User: How does a small helical binder grip a surface where acidic side chains surround an exposed strand and patches of hydrophobic residues? The target is a DUF1877 family protein from Pseudonocardiaceae, and the binder is a 77-residue minibinder.

Target: MSYVMQFWSVPVQQLTDRLRADGLGDIGRPDDDAARAVVAAVEEEATFLDSVQHGSSGGSWFRNELLTDAFGEDLADHLVDRDLAGIVWDEYPSIGWATNEELRAALDGLSDPTDELDEEDAEIVETILAAIRTVLDCGTDLVTVYT

Starting binder: RRSRAHLIDQLTRFLKNVARILLRSGGENTEEIIERQYPFFQILFRDALSDEDYERARAIFFRVVELALEIIRLRQQ

Backbone model:
Amino acid sequence: MSYVMQFWSVPVQQLTDRLRADGLGDIGRPDDDAARAVVAAVEEEATFLDSVQHGSSGGSWFRNELLTDAFGEDLADHLVDRDLAGIVWDEYPSIGWATNEELRAALDGLSDPTDELDEEDAEIVETILAAIRTVLDCGTDLVTVYT
Amino acid sequence: RRSRAHLIDQLTRFLKNVARILLRSGGENTEEIIERQYPFFQILFRDALSDEDYERARAIFFRVVELALEIIRLRQQ
């Protein structure tokens, strides 16, 4: 089984407003129908940028090792899942997000995020970096869909 | 740096999303949607693809837009 993280560009407030307009605000943990509705809202409000896939032992390694080592713990946690419009994620799919300002701060602190990574892992980190840079260039925010 | 297979998958998913946005709009704000999406296309693919492949992808982008608009017209009949 593999995991996919999709990267989307949209102002987070725009997505928040859409979710509340759809009646999804402050629902806490979504059921399957609500989770699908959140993903549909992302697909309708945001621009698809790219995705990464990994088939390792699951999200723990991806979050706690690959992303944390490359981007720092705060951004890694936010990319995997983050409360949005009062929606809370603790299983798949999960939604992460980071503002333009948070992304810039994280990247300003980076020094060779692919150092000592094998080719496959380096490609994953480079793909994520390219998506982040696109968001920064466009002046928007980043939203992820992790499944 | 990224493989050709990855770039084609990325392009495919990007274009599917552009079509989704257009189809959902029902033909409203088409120019605004294209003006918002085309810069993303340029940023994502201009340097990743050869000049020849980029121009092919660019032609496909506008072809996808045309097809979405034709489907919208059919739905309105």

Model: It has to cover nonpolar surface while finding partners for the polar groups it buries. All structures and binding effects here are computed, not measured. Each mutant is compared with the running best, initially the starting binder.

User: Consider Q37L/L44F, in the binder's second helix. Q37 hydrogen-bonds to and packs against target T47, and L44 rests on target L49. Does it raise, lower or preserve binding?

Model: It lowers predicted binding sharply. No reliable pose emerges, so the contacts cannot say which edit is responsible.

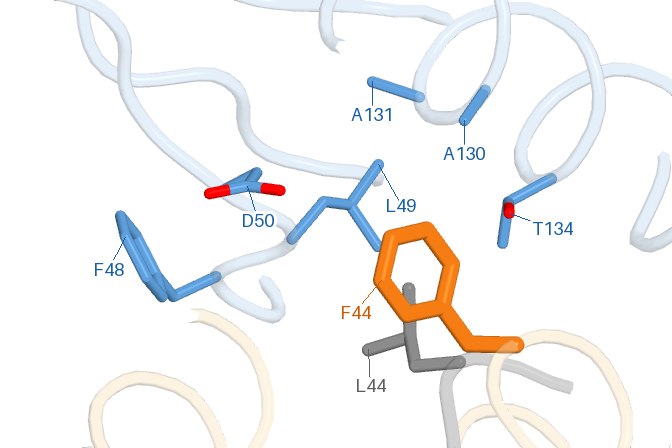
L44F near target F48, L49 and T134, with the old side chain gray, the new one orange and target residues blue. Throughout, dashed lines are the polar contacts of just the one model drawn; the text follows the consensus of the predictions, so the two can differ.

User: What verdict would you give R13Q/F40Q? R13, in the first helix, lies against target F48, while F40, in the second, nestles among target S9, T47, L49, T134 and C138.

Model: Unfavourable; computed binding falls steeply. Q13 stays on target F48 and hydrogen-bonds to S51. Q40 bonds to target S9 and keeps T47, but leaves L49, T134 and C138. Losing that nonpolar cover is the likely cost, though the edits are not separated.

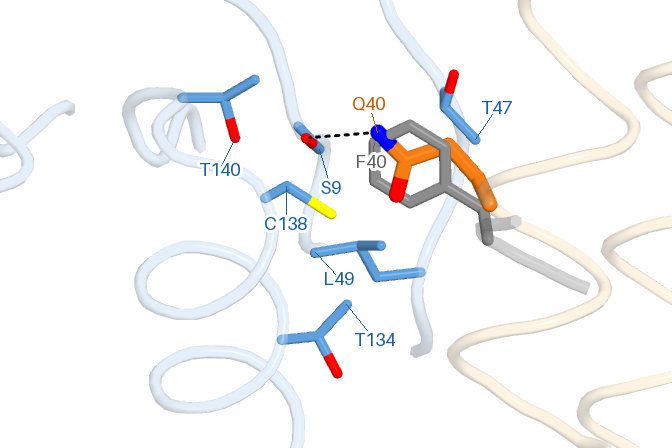
F40Q with target S9, T47, L49, T134 and C138.

User: Following L44F alone, replacing the leucine on target L49, how does the binder compare with the running best?

Model: It is predicted to bind far worse. F44 still touches target L49, but binder F14 loses target T47 and binder N17 loses its bond to the target's A46 backbone. The ring probably nudges the binder out of place.

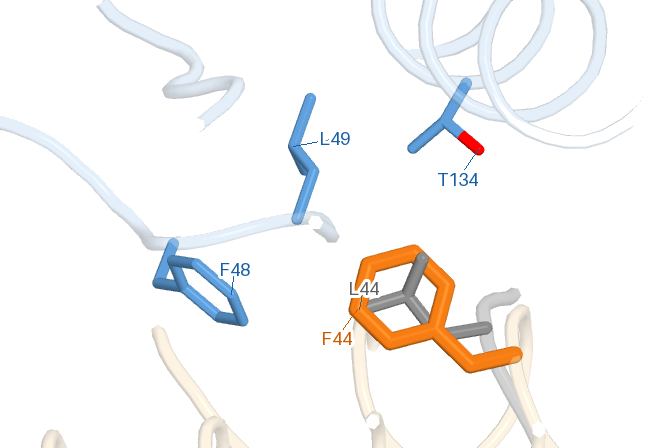
L44F beside target F48, L49 and T134.

User: Consider Q10W/R13F in the first helix. Q10 hydrogen-bonds to target D50 and the L49 backbone, and R13 leans on target F48. Does binding rise, fall or hold?

Model: It falls a long way in the prediction. W10 keeps the backbone bond and packs on target F48, L49 and D50, while F13 covers W8 and F48. However, the bond from position 10 to target D50 disappears, as do bonds from binder N17 and Q37. The added bulk may disturb polar pairing.

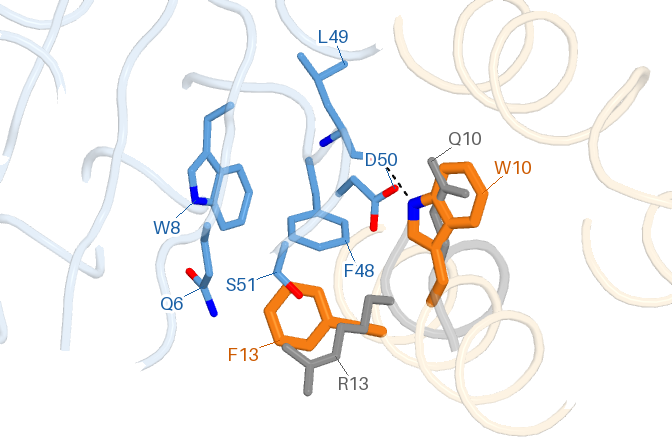
Q10W/R13F with target W8, F48, L49 and D50.

User: What is the verdict on R1K, where the terminal arginine only grazes target E126?

Model: Neutral; modelled binding is about flat. K1 merely brushes target E123 and E126, so this position seems to contribute little.

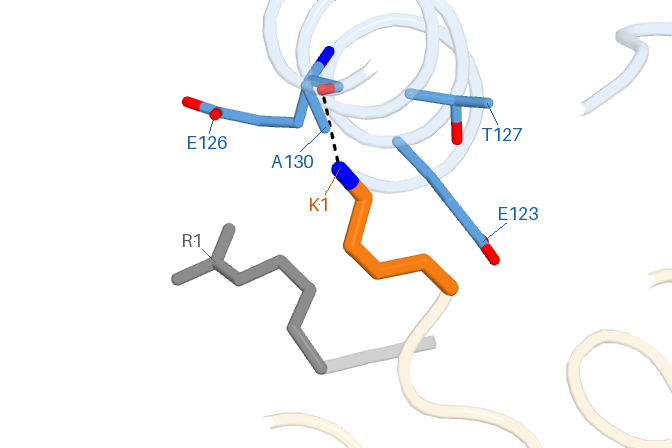
R1K near target E123 and E126, with the old binder laid onto the new pose.

User: R20, in the first helix, packs against target E43. How does R20S compare?

Model: It is expected to bind comparably. S20 makes no lasting target contact, and binder N17 loses its hold on target W8 and A46. These interactions appear dispensable here.

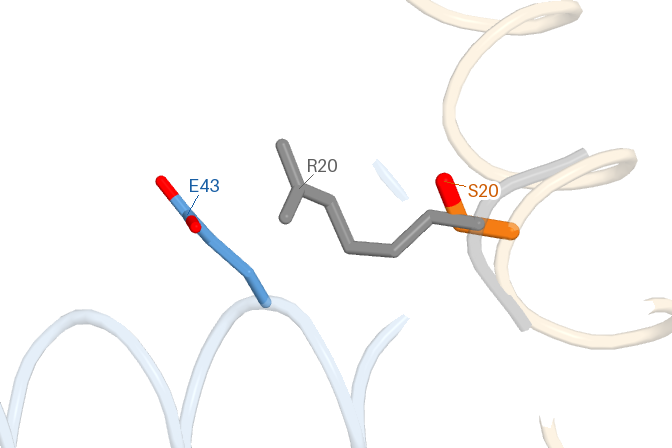
R20S beside target E43.

User: Consider F40Y, at the ring among target S9, T47, L49, T134 and C138. Does it raise, lower or preserve binding?

Model: It raises predicted binding, and F40Y becomes the running best. Y40 keeps all that packing and adds a hydrogen bond to target S9. Glutamine also reached S9, so the gain probably comes from offering a polar tip without giving up the ring.

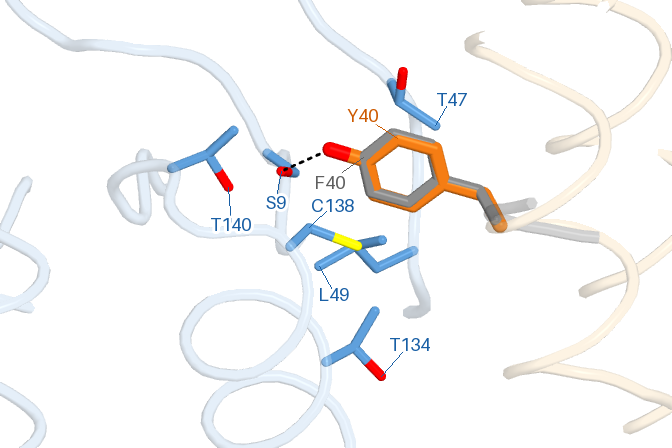
F40Y among target S9, T47, L49, T134 and C138.

User: What verdict would you give Q10T, shortening the residue that bonds to target D50 and the L49 backbone?

Model: Unfavourable; computed binding goes down. T10 retains target D50 but loses the L49 backbone bond. Threonine is probably too short to bridge both.

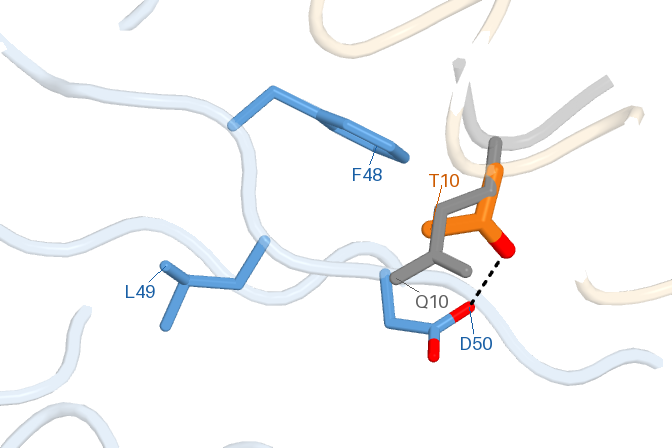
Q10T with target F48, L49 and D50.

User: Y40 fills the pocket beside target S9, and L44 sits on target L49. Following Y40L/L44S, how does the binder compare?

Model: It binds far worse in the model. L40 still touches target S9, T47 and C138, but loses the hydrogen bond and its packing on L49 and T134. S44 scarcely reaches those two. Together, the smaller side chains likely leave this patch underfilled.

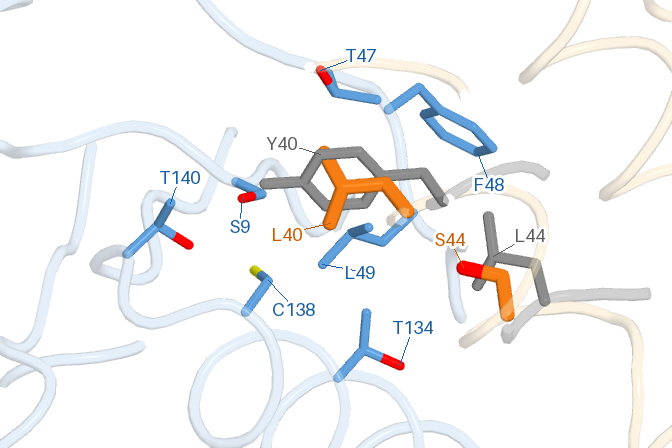
Y40L/L44S with target S9, T47, L49, T134 and C138.

User: Consider R1Y/R20Q. In the running best, R1 skims target E123 and R20 forms a salt bridge with target E43. Is binding raised, lowered or preserved?

Model: It is roughly preserved, by prediction. Y1 hardly meets the target, Q20 lets go of E43, and binder N17 trades the target's A46 backbone for those of E43 and F48. The salt bridge may be worth little because water competes for it.

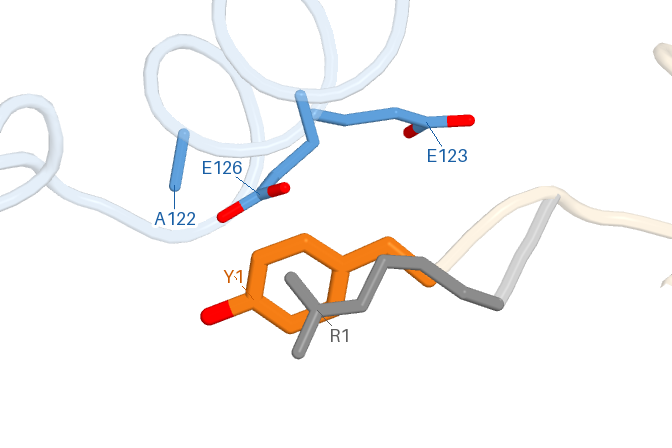
R1Y near target A122, E123 and E126.

User: And the verdict on R13H, at the arginine lying against target F48?

Model: Neutral; expected binding barely moves. H13 also packs on target F48, suggesting that this contact does not need arginine's charge.

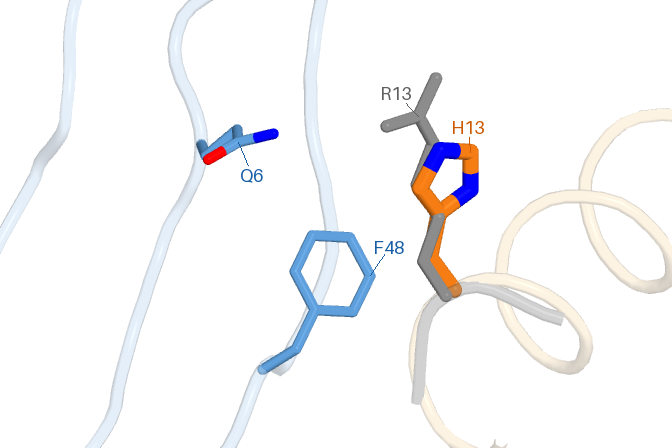
R13H beside target Q6 and F48.

User: Following L44Y, again at the leucine touching target L49, how does the binder compare?

Model: It is predicted to bind much worse, with no dependable pose. That leaves no contacts to interpret, though crowding would fit the phenylalanine result.

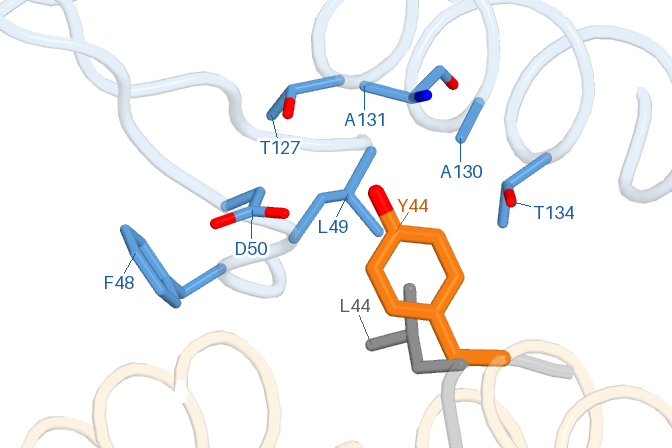
L44Y near target L49, A130, A131 and T134.

User: Consider Q10D/L44M. Q10 bridges target D50 and the L49 backbone, and L44 meets the side chain of target L49. Does binding rise, fall or hold?

Model: Computed binding falls heavily, and the pose is again uncertain. Aspartate could repel target D50, but methionine's share cannot be separated.

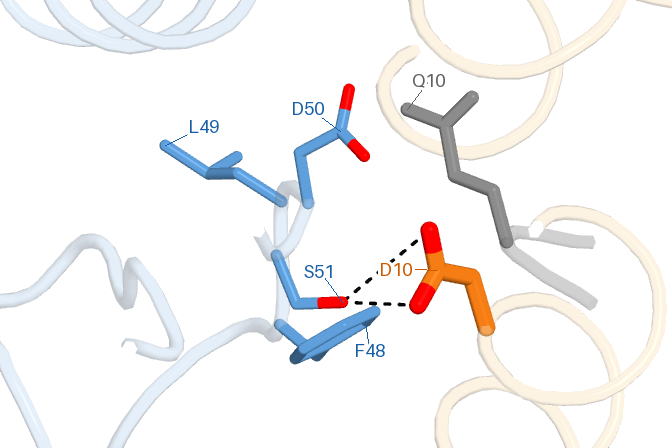
Q10D near target L49, D50 and S51.

User: What verdict would you give N17H/I21K, in the first helix? N17 packs on target W8 and F48 and bonds to the A46 backbone, while I21 just brushes target E44 and A46.

Model: Favourable; predicted binding goes up, and both edits join F40Y in the running best. H17 packs against target W8, E43 and F48. K21 hydrogen-bonds to the backbone of target E43, E44 and A46, where a helix ends and exposed carbonyls should welcome a positive charge. Binder S3 also gains bonds to target E123, while binder R24 loses its salt bridge with E44. Neither edit appears alone, so they share the credit.

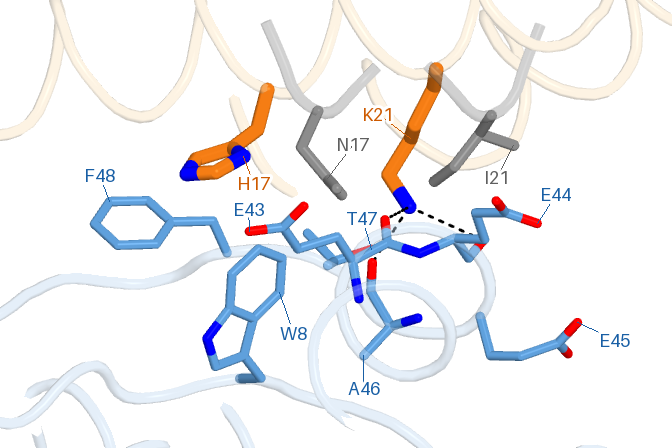
N17H/I21K with target W8, E43, E44, A46 and F48.

User: Following Q10K, replacing the glutamine bonded to target D50 and the L49 backbone, how does the binder compare?

Model: It is modelled to bind worse. K10 forms a salt bridge with target D50 but loses the backbone bond, and binder S3 releases target E123. Charge pairing apparently cannot replace glutamine's bridging.

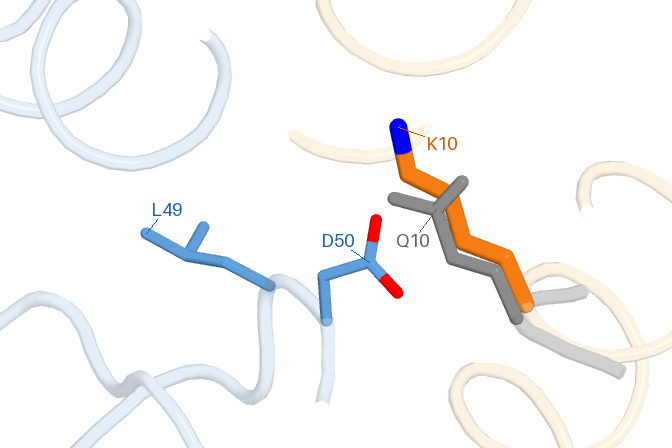
Q10K with target L49 and D50.

User: Consider L44W, at the leucine on target L49. Does it raise, lower or preserve binding?

Model: It lowers predicted binding greatly. W44 packs on target L49, D50, A130 and A131 and bonds to the L49 backbone, but binder Q10 loses its bond to target D50 and binder H6 leaves T127. The large ring seems to gain contacts at its neighbours' expense.

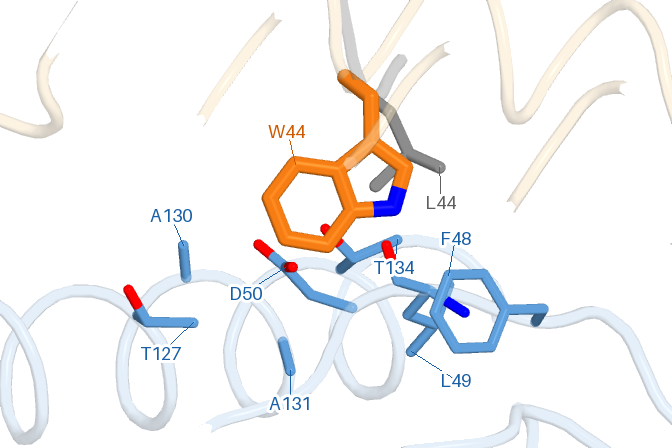
L44W with target L49, D50, A130 and A131.

User: Which design comes out best overall, and what does this target want?

Model: The best carries N17H/I21K/F40Y, with a confidently modelled interface and better predicted binding than the start.

Final binder: RRSRAHLIDQLTRFLKHVARKLLRSGGENTEEIIERQYPYFQILFRDALSDEDYERARAIFFRVVELALEIIRLRQQ

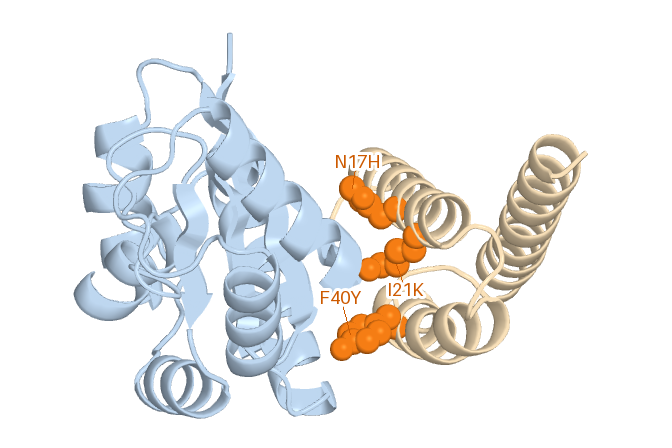
The final complex, with the target pale blue, the binder pale orange and side chains that differ from the start as orange spheres.

The predictions favour a binder that fits closely along the target's T47 to D50 strand. Binder position 40 does best with tyrosine, whose ring fills the hydrophobic pocket while its hydroxyl reaches target S9. Position 44 favours leucine against target L49, and position 10 favours glutamine, bridging target D50 and the L49 backbone. Histidine at 17 and lysine at 21 help as a pair, covering target W8 and F48 and bonding to the backbone around E43 to A46.

Binder positions 1 and 20 tolerate change, and 13 accepts histidine. The predictions argue against aromatic rings at 44, shrinking the side chains that fill the pocket, and trading Q10's hydrogen bonds for a simple charge pair.